Side-chain swaps in a nanobody against a cupin protein

The target was a quercetin dioxygenase-like cupin family protein from Roseobacteraceae: MTGAVVHIREADTRLDAWDDPARGRVNFRTLVDAEHGPSASIVQGIVEMRAGQVERRHHHDRPETGYVIEGEGFLLAGPDRVAIGAGDAVFVPAGLIHGWSAPDGPMRVLFTFAADRLSDVPYHWENA

The starting nanobody, numbered sequentially along its chain, was: EVQLVESGGGLVQAGGSLRLSCVASGIIDEYSVLAWYRQPPGNERDWVATIGRKVGNYADSVKGRFTVSRDNAKNTLYLQMNSLEPEDTATYYCWDAFENIWGQGTLVTVSS

Structure prediction before any mutation:
């Protein structure tokens, strides 16, 4: 696999979900990581939030980026309440407690982590 | 810490109306997602309605009869319940999705 291009169509990826009060309710797809291809150091996925869905406050031991593909909502980061919409990019530093809200959704966000696989990224939930 | 307190429950005849209120002790901001659930006697909590800033979503069983709304100036969530049926009998709870906080509930009894 070294040196070969990997082409992923979103429609061909598995739709996964969280649905519990401690974490919130979101759907997501992993597009690129070491579990789904030859990636190292890069995880890329898409989180989808329907109207009225949230991802509750948590933090990671590494930075996260987001790019809003579609829709609008909020990134709740420490004391900041950042309105975000299609075309916006965000950077969440390692250790920063944050959450996502799509009050009037839908919202789709491309996310990235510096990790080999998504399962290697710890989620430390606040007030579970 | 935010606390939620429901009120407005009671006994009503089938076909009647009630308006439930849920008052928050703290600030309910525009990014809050609020919902109504109900727990019929002897059953689990069922989702009723959810509201973000202005857009409400409803369970099929209440669509067209119930309306969820909010007044941010009063930190209050409302559920207007019309055309009530005996199967609407339940304890009604409000819920803040982001904080994962529930109220204590208010009982609605619909008699035939």
């Amino acid at each position: 696999m070294t040196g070969a291009v990997v082409h992923i169509r979103e429609a061909d990826t598995r739709l996964d979900a969280w649905d519990d009060p401690a974490r919130g309710r979101v759907n997501f797809r992993t597009l690129v990581d070491a579990e789904h291809g030859p990636s190292a150091s890069i995880v890329q996925g898409i989180v989808e939030m329907r109207a009225g869905q949230v991802e509750r406050r948590h933090h990671h031991d590494r930075p996260e980026t987001g790019y809003v593909i579609e829709g609008e909502g909020f990134l709740l980061a420490g004391p900041d309440r950042v309105a975000i919409g299609a075309g916006d990019a965000v950077f969440v530093p390692a250790g920063l407690i944050h959450g996502w809200s799509a009050p009037d959704g839908p919202m789709r966000v491309l996310f990235t982590f510096a990790a080999d696989r998504l399962s290697d990224v710890p989620y430390h939930w606040e007030n579970a | 810490e935010v606390q939620l307190v429901e009120s407005g429950g009671g006994l009503v005849q089938a076909g009647g109306s009630l308006r439930l209120s849920c008052v928050a002790s703290g600030i309910i901001d525009e990014y809050s997602v609020l919902a109504w659930y109900r727990q019929p006697p002897g059953n689990e909590r069922d989702w009723v309605a959810t509201i973000g800033r202005k857009v409400g979503n409803y369970a099929d069983s209440v669509k067209g009869r119930f309306t969820v709304s909010r007044d941010n100036a009063k930190n209050t969530l409302y559920l207007q319940m019309n055309s009530l049926e005996p199967e609407d009998t339940a304890t009604y709870y409000c819920w803040d999705a982001f904080e994962n906080i529930w109220g204590q509930g208010t009982l609605v009894t619909v008699s035939s």

All structures and binding effects here were computed rather than measured, so they may be mistaken.

The first mutant changed the binder's Val33 to Leu in CDR1, where valine rested against the target's Gly52, Val54 and Pro103. Predicted binding was greatly reduced relative to the starting design, which remained the reference, the best design so far. No reliable pose emerged, perhaps because the longer leucine overfilled a snug site.

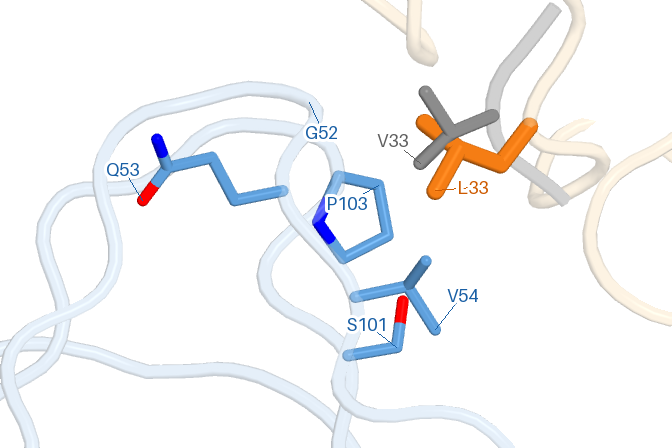
Val33 to Leu near target Gly52, Val54 and Pro103, with the old side chain gray, the new one orange and target residues blue. Throughout, dashed lines are the polar contacts of just the one model drawn; only those that persist from model to model count as bonds in the text.

Next came Gly52 to Ser and Asn57 to Thr in CDR2, with Asn100 to Asp in CDR3. The glycine grazed target Pro103 and Asp104, Asn57 grazed target Ala51, and Asn100 lay against target Pro21 and Arg56. This mutant was a poorer predicted binder and was dropped. Its placement was uncertain, and no single swap could be blamed.

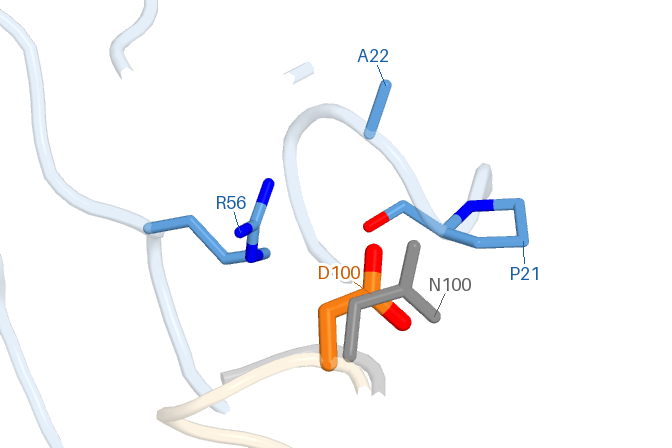
Asn100 to Asp near target Pro21 and Arg56, with the designs superimposed.

Glu30 to Arg, at a CDR1 residue touching target Phe74, was paired with Gly52 to Asn beside target Pro103 and Asp104. The pair was predicted to bind far more weakly, with no dependable pose. The charge reversal could have been responsible, as could a side chain where glycine had none.

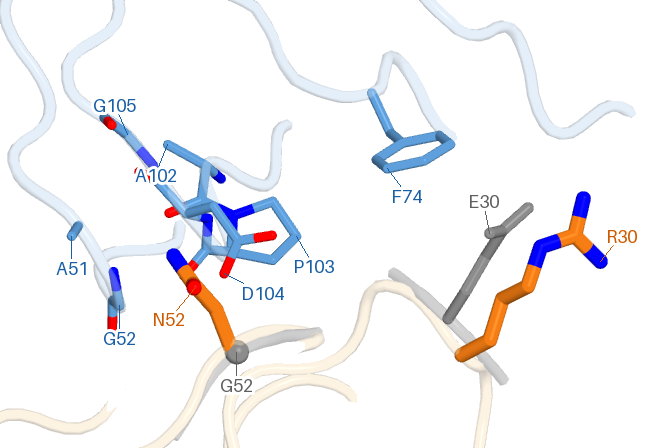
Gly52 to Asn and Glu30 to Arg near target Phe74, Pro103 and Asp104, with the designs superimposed.

Another mutant combined Gly52 to Tyr, Glu99 to Gly and Asn100 to Lys. In CDR3, Glu99 had formed a salt bridge with target Arg57 and a backbone hydrogen bond to target Arg56, which Asn100 also touched. Predicted binding fell sharply, and the pose was unresolved. Every mutant replacing the binder's Gly52 had lost ground, suggesting little room there, although each carried other swaps.

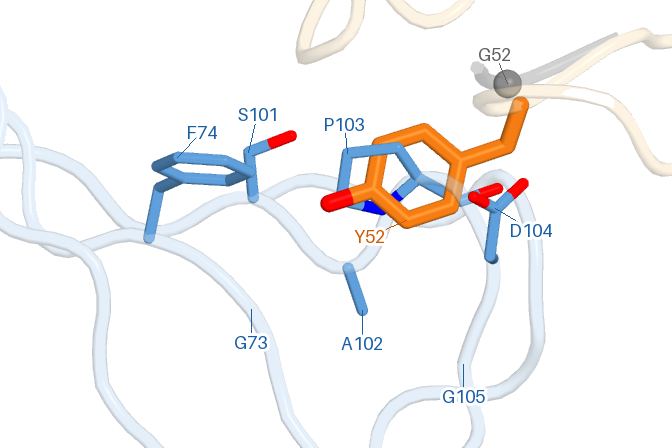
Gly52 to Tyr near target Pro103 and Asp104, with the designs superimposed.

The binder's Asn57, which only brushed target Ala51, was then changed to Phe on its own. The swap was expected to hurt and was discarded. No clear pose formed, but a large hydrophobic ring may have suited this edge of the site poorly.

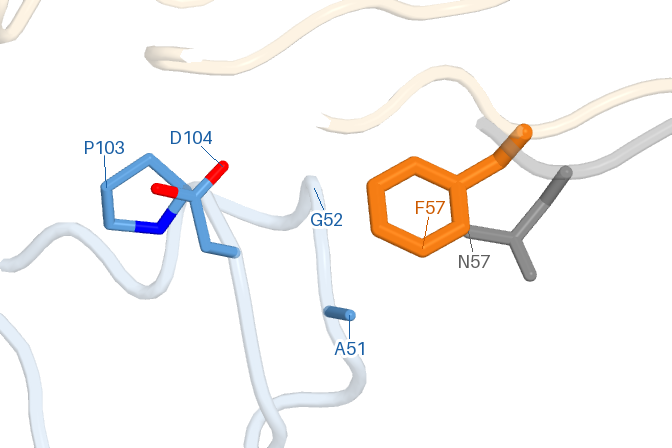
Asn57 to Phe near target Ala51, Gly52 and Pro103.

Tyr31 to Asp replaced a CDR1 ring that lay against target Phe74, Leu76 and Arg81. The tyrosine also hydrogen-bonded to Arg81 and, through backbone, to target Ser101. Predicted binding was reduced, and the mutant could not be placed reliably. A short, charged aspartate probably could not cover that largely hydrophobic patch.

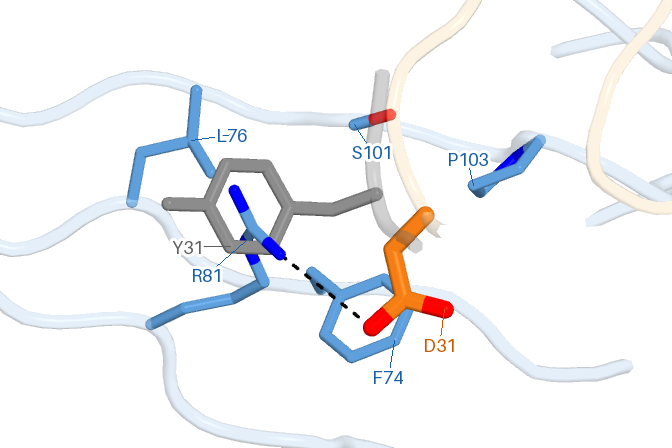
Tyr31 to Asp near target Phe74, Leu76 and Arg81.

Gly56 to Ala altered a CDR2 position with no consistent target contact. This mutant was predicted to bind far more tightly and became the reference. Ala56 made no consistent contact either. Elsewhere, the binder's Asp29 came against target Arg81, while Tyr31 lost its hydrogen bond to that arginine and Arg53 stopped packing against target Asp104. These shifts did not explain the gain, though alanine, being less flexible than glycine, may have steadied the loop.

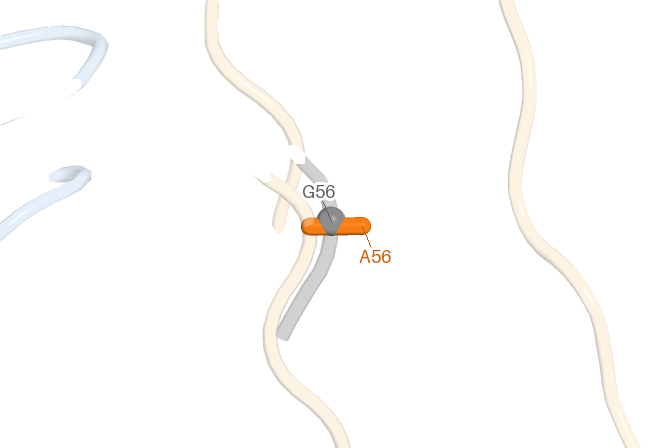
Gly56 to Ala, with no target residue close enough to be drawn.

Ser32 to Met in CDR1 came with Arg53 to Tyr in CDR2. The serine skimmed target Pro103, while the arginine formed salt bridges with target Glu72 and Asp104 and a backbone hydrogen bond to Asp104. Predicted binding improved, and both swaps were carried forward. Met32 still only skimmed Pro103, and Tyr53 kept just the backbone bond. The binder's Tyr31 regained its bond to target Arg81, Asp29 left that arginine, and Phe98 settled against target Arg56. The salt bridges at position 53 were apparently dispensable, but neither swap could be credited alone.

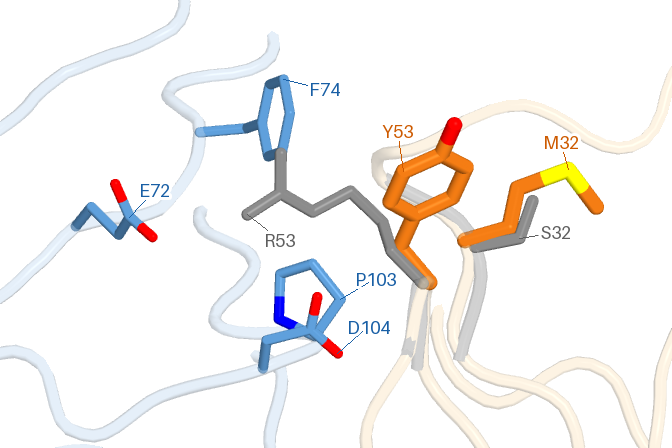
Arg53 to Tyr and Ser32 to Met near target Glu72, Pro103 and Asp104.

Tyr53 to Arg, at that backbone link to Asp104, was tried with Ala97 to Asp in CDR3, where alanine touched target Val54. The result was a much poorer predicted binder without a trustworthy pose. Arginine had been tolerated before, so suspicion fell on the new charge beside a hydrophobic valine.

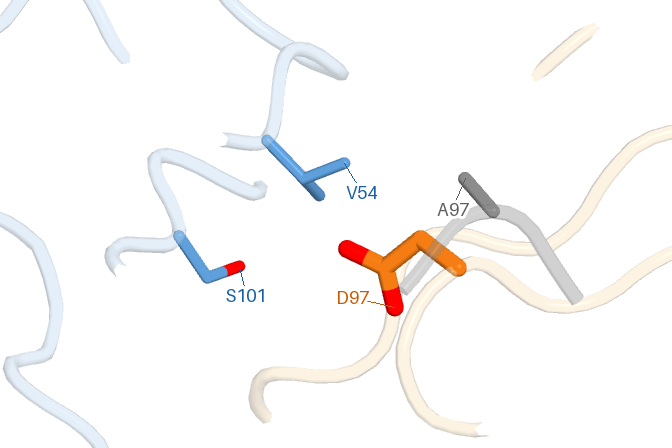
Ala97 to Asp near target Val54 and Ser101, with the designs superimposed.

Ala97 to Asp was then paired with Met32 to Ser, changing the residues beside target Val54 and Pro103, respectively. Predicted binding was greatly reduced, again with no settled pose. Serine had also been tolerated earlier, so Asp97 seemed a poor fit with the rest of CDR3 as it stood.

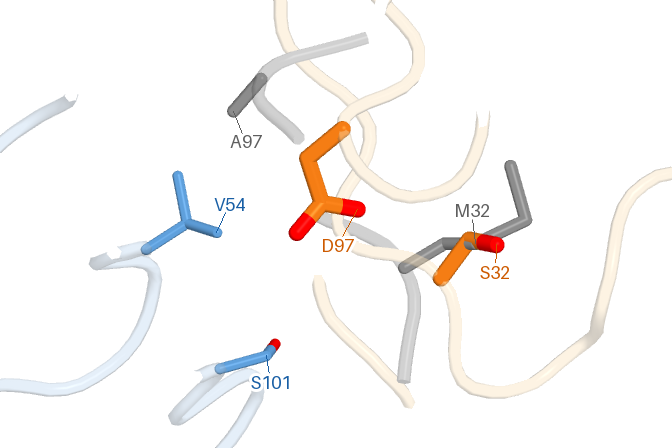
Ala97 to Asp and Met32 to Ser, with target Val54 and Ser101.

Gly52 to Ser returned alongside Val55 to Pro and Phe98 to Arg. Next to the glycine's light contacts, Val55 touched target Ala51 and made a backbone bond to target Asp104. Phe98 nestled among target Val54, Arg56, Arg57, Leu76 and Gly99. This mutant was predicted to bind much more weakly, and its pose was undetermined. Proline lacks a backbone NH, and arginine would have brought positive charge near two target arginines, so either could have contributed.

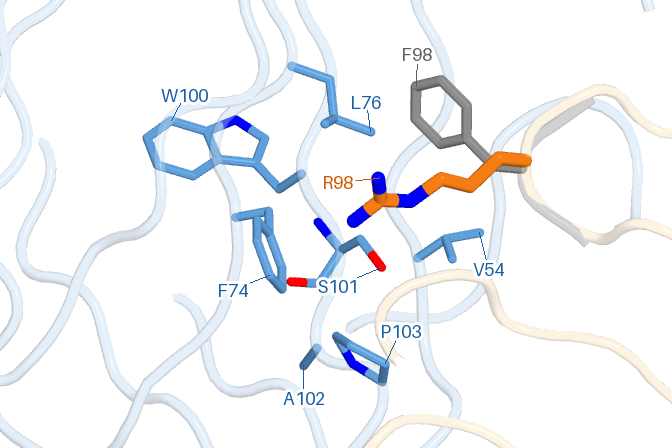
Phe98 to Arg near target Val54, Phe74 and Leu76, with the designs superimposed.

Lys54 to Arg changed another CDR2 residue with a backbone bond to target Asp104. Predicted binding was essentially unchanged, so the reference kept lysine. Arg54 preserved the bond and added a salt bridge to Asp104, while the binder's Asn100 lost a hydrogen bond to the backbone of target Pro21. The extra charge pair apparently offered little net benefit.

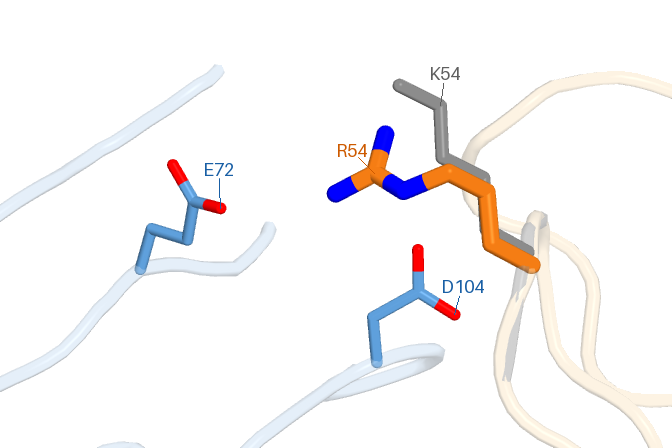
Lys54 to Arg near target Glu72 and Asp104.

Val33 to Leu was retried in the current reference, where valine still met target Gly52, Val54 and Pro103. The swap was expected to hurt badly, and no credible pose appeared. The same result in two backgrounds supported a tight limit on size or shape here.

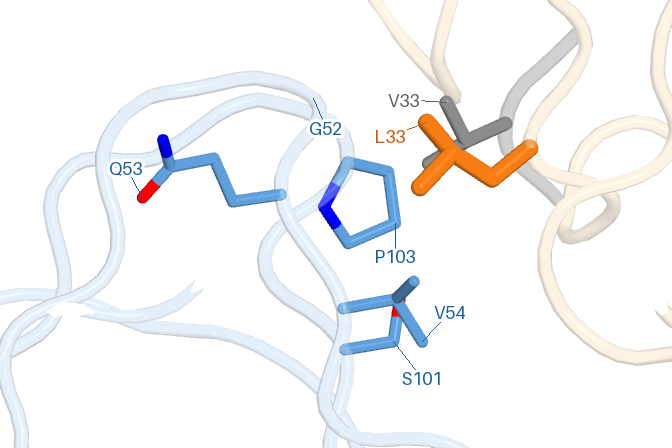
Val33 to Leu near target Gly52, Val54 and Pro103.

Met32 to Ser and Ala97 to Asp, beside target Pro103 and Val54, were next joined by Glu99 to Tyr. The glutamate had held target Arg57 by a salt bridge and target Arg56 by a backbone bond. This mutant was a better predicted binder and became the reference.

The pose shifted. Asp97 lay against target Val54 and Leu76, formed a salt bridge with Arg81 and hydrogen-bonded to Ser101. The binder's Ser32 and Asp29 also engaged Arg81, and its Trp47 met target Arg25, while Glu30 and Tyr31 gave up some contacts. Tyr99 merely brushed target Asn127, yet it was the only difference from the much poorer mutant with Ser32 and Asp97. Replacing Glu99 may have freed CDR3 to move so that Asp97 found polar partners.

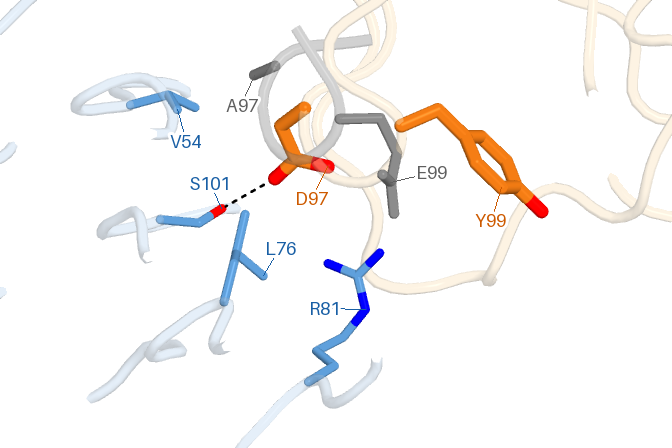
Ala97 to Asp and Glu99 to Tyr, with target Val54, Leu76, Arg81 and Ser101 and the designs superimposed.

Asp29 to Asn neutralized a CDR1 residue that lay against target Arg81 and formed a salt bridge with it. Predicted binding was about the same, and the reference stood. Asn29 kept the contact without the bridge, and the binder's Phe98 lost touch with target Asp80. With Asp97 also paired to Arg81, this charge was probably redundant.

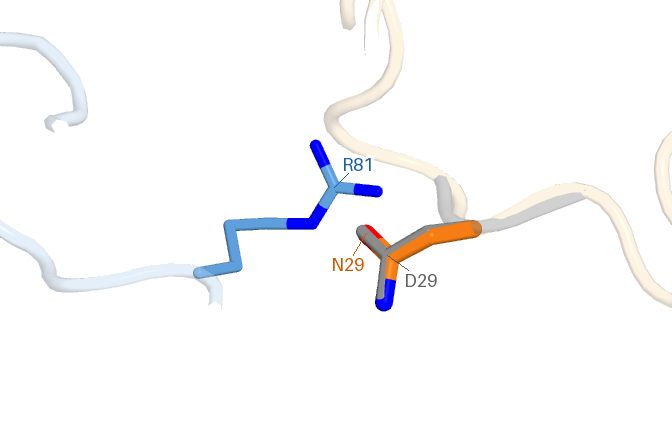
Asp29 to Asn near target Arg81.

Tyr53 to Phe removed the hydroxyl from a binder residue linked to target Asp104 through backbone. The swap was expected neither to help nor to hurt, and was not kept. The backbone bond persisted, and the binder's Tyr37 gained contact with target Pro21. The hydroxyl seemed to contribute little.

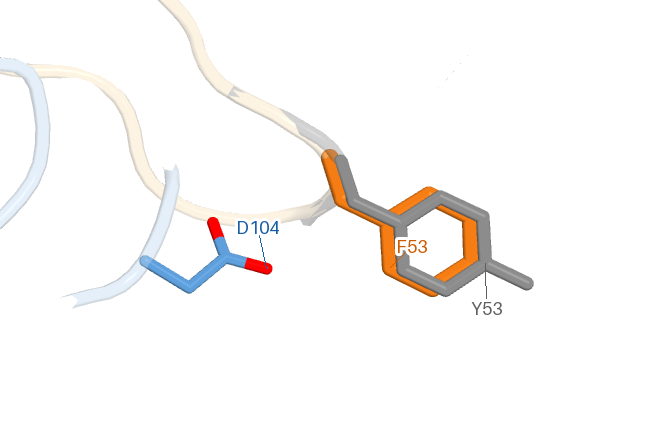
Tyr53 to Phe near target Asp104.

The best design overall differed from the start by Arg53 to Tyr, Gly56 to Ala, Ala97 to Asp and Glu99 to Tyr. It had a confidently modelled interface and was predicted to bind far more tightly: EVQLVESGGGLVQAGGSLRLSCVASGIIDEYSVLAWYRQPPGNERDWVATIGYKVANYADSVKGRFTVSRDNAKNTLYLQMNSLEPEDTATYYCWDDFYNIWGQGTLVTVSS

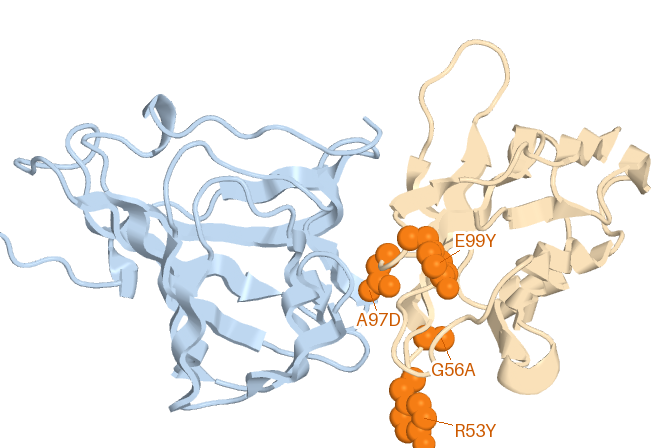
The whole final complex, with the target pale blue, the binder pale orange and side chains that differ from the start as orange spheres.

Against this target, the predictions favored a compact valine at binder position 33, facing target Val54 and Pro103, and an aromatic ring at 31 against target Phe74. Binder residues 53 to 55 held target Asp104 through backbone bonds, with no apparent need for salt bridges, and alanine was preferred over glycine at 56. Target Arg81 was best met by the binder's Asp97, supported by Ser32 and Asp29, but that aspartate was favored only when Tyr99 replaced Glu99. The binder's Phe98 covered target Pro79 to Arg81, and its Asn100 supplied hydrogen bonds to target Arg56, Glu126 and Asn127.

The predictions disfavored leucine at binder position 33, aspartate at 31 and phenylalanine at 57. Replacing the binder's Gly52, Val55, Phe98 or Asn100 also looked risky, although those swaps were only tested in combinations.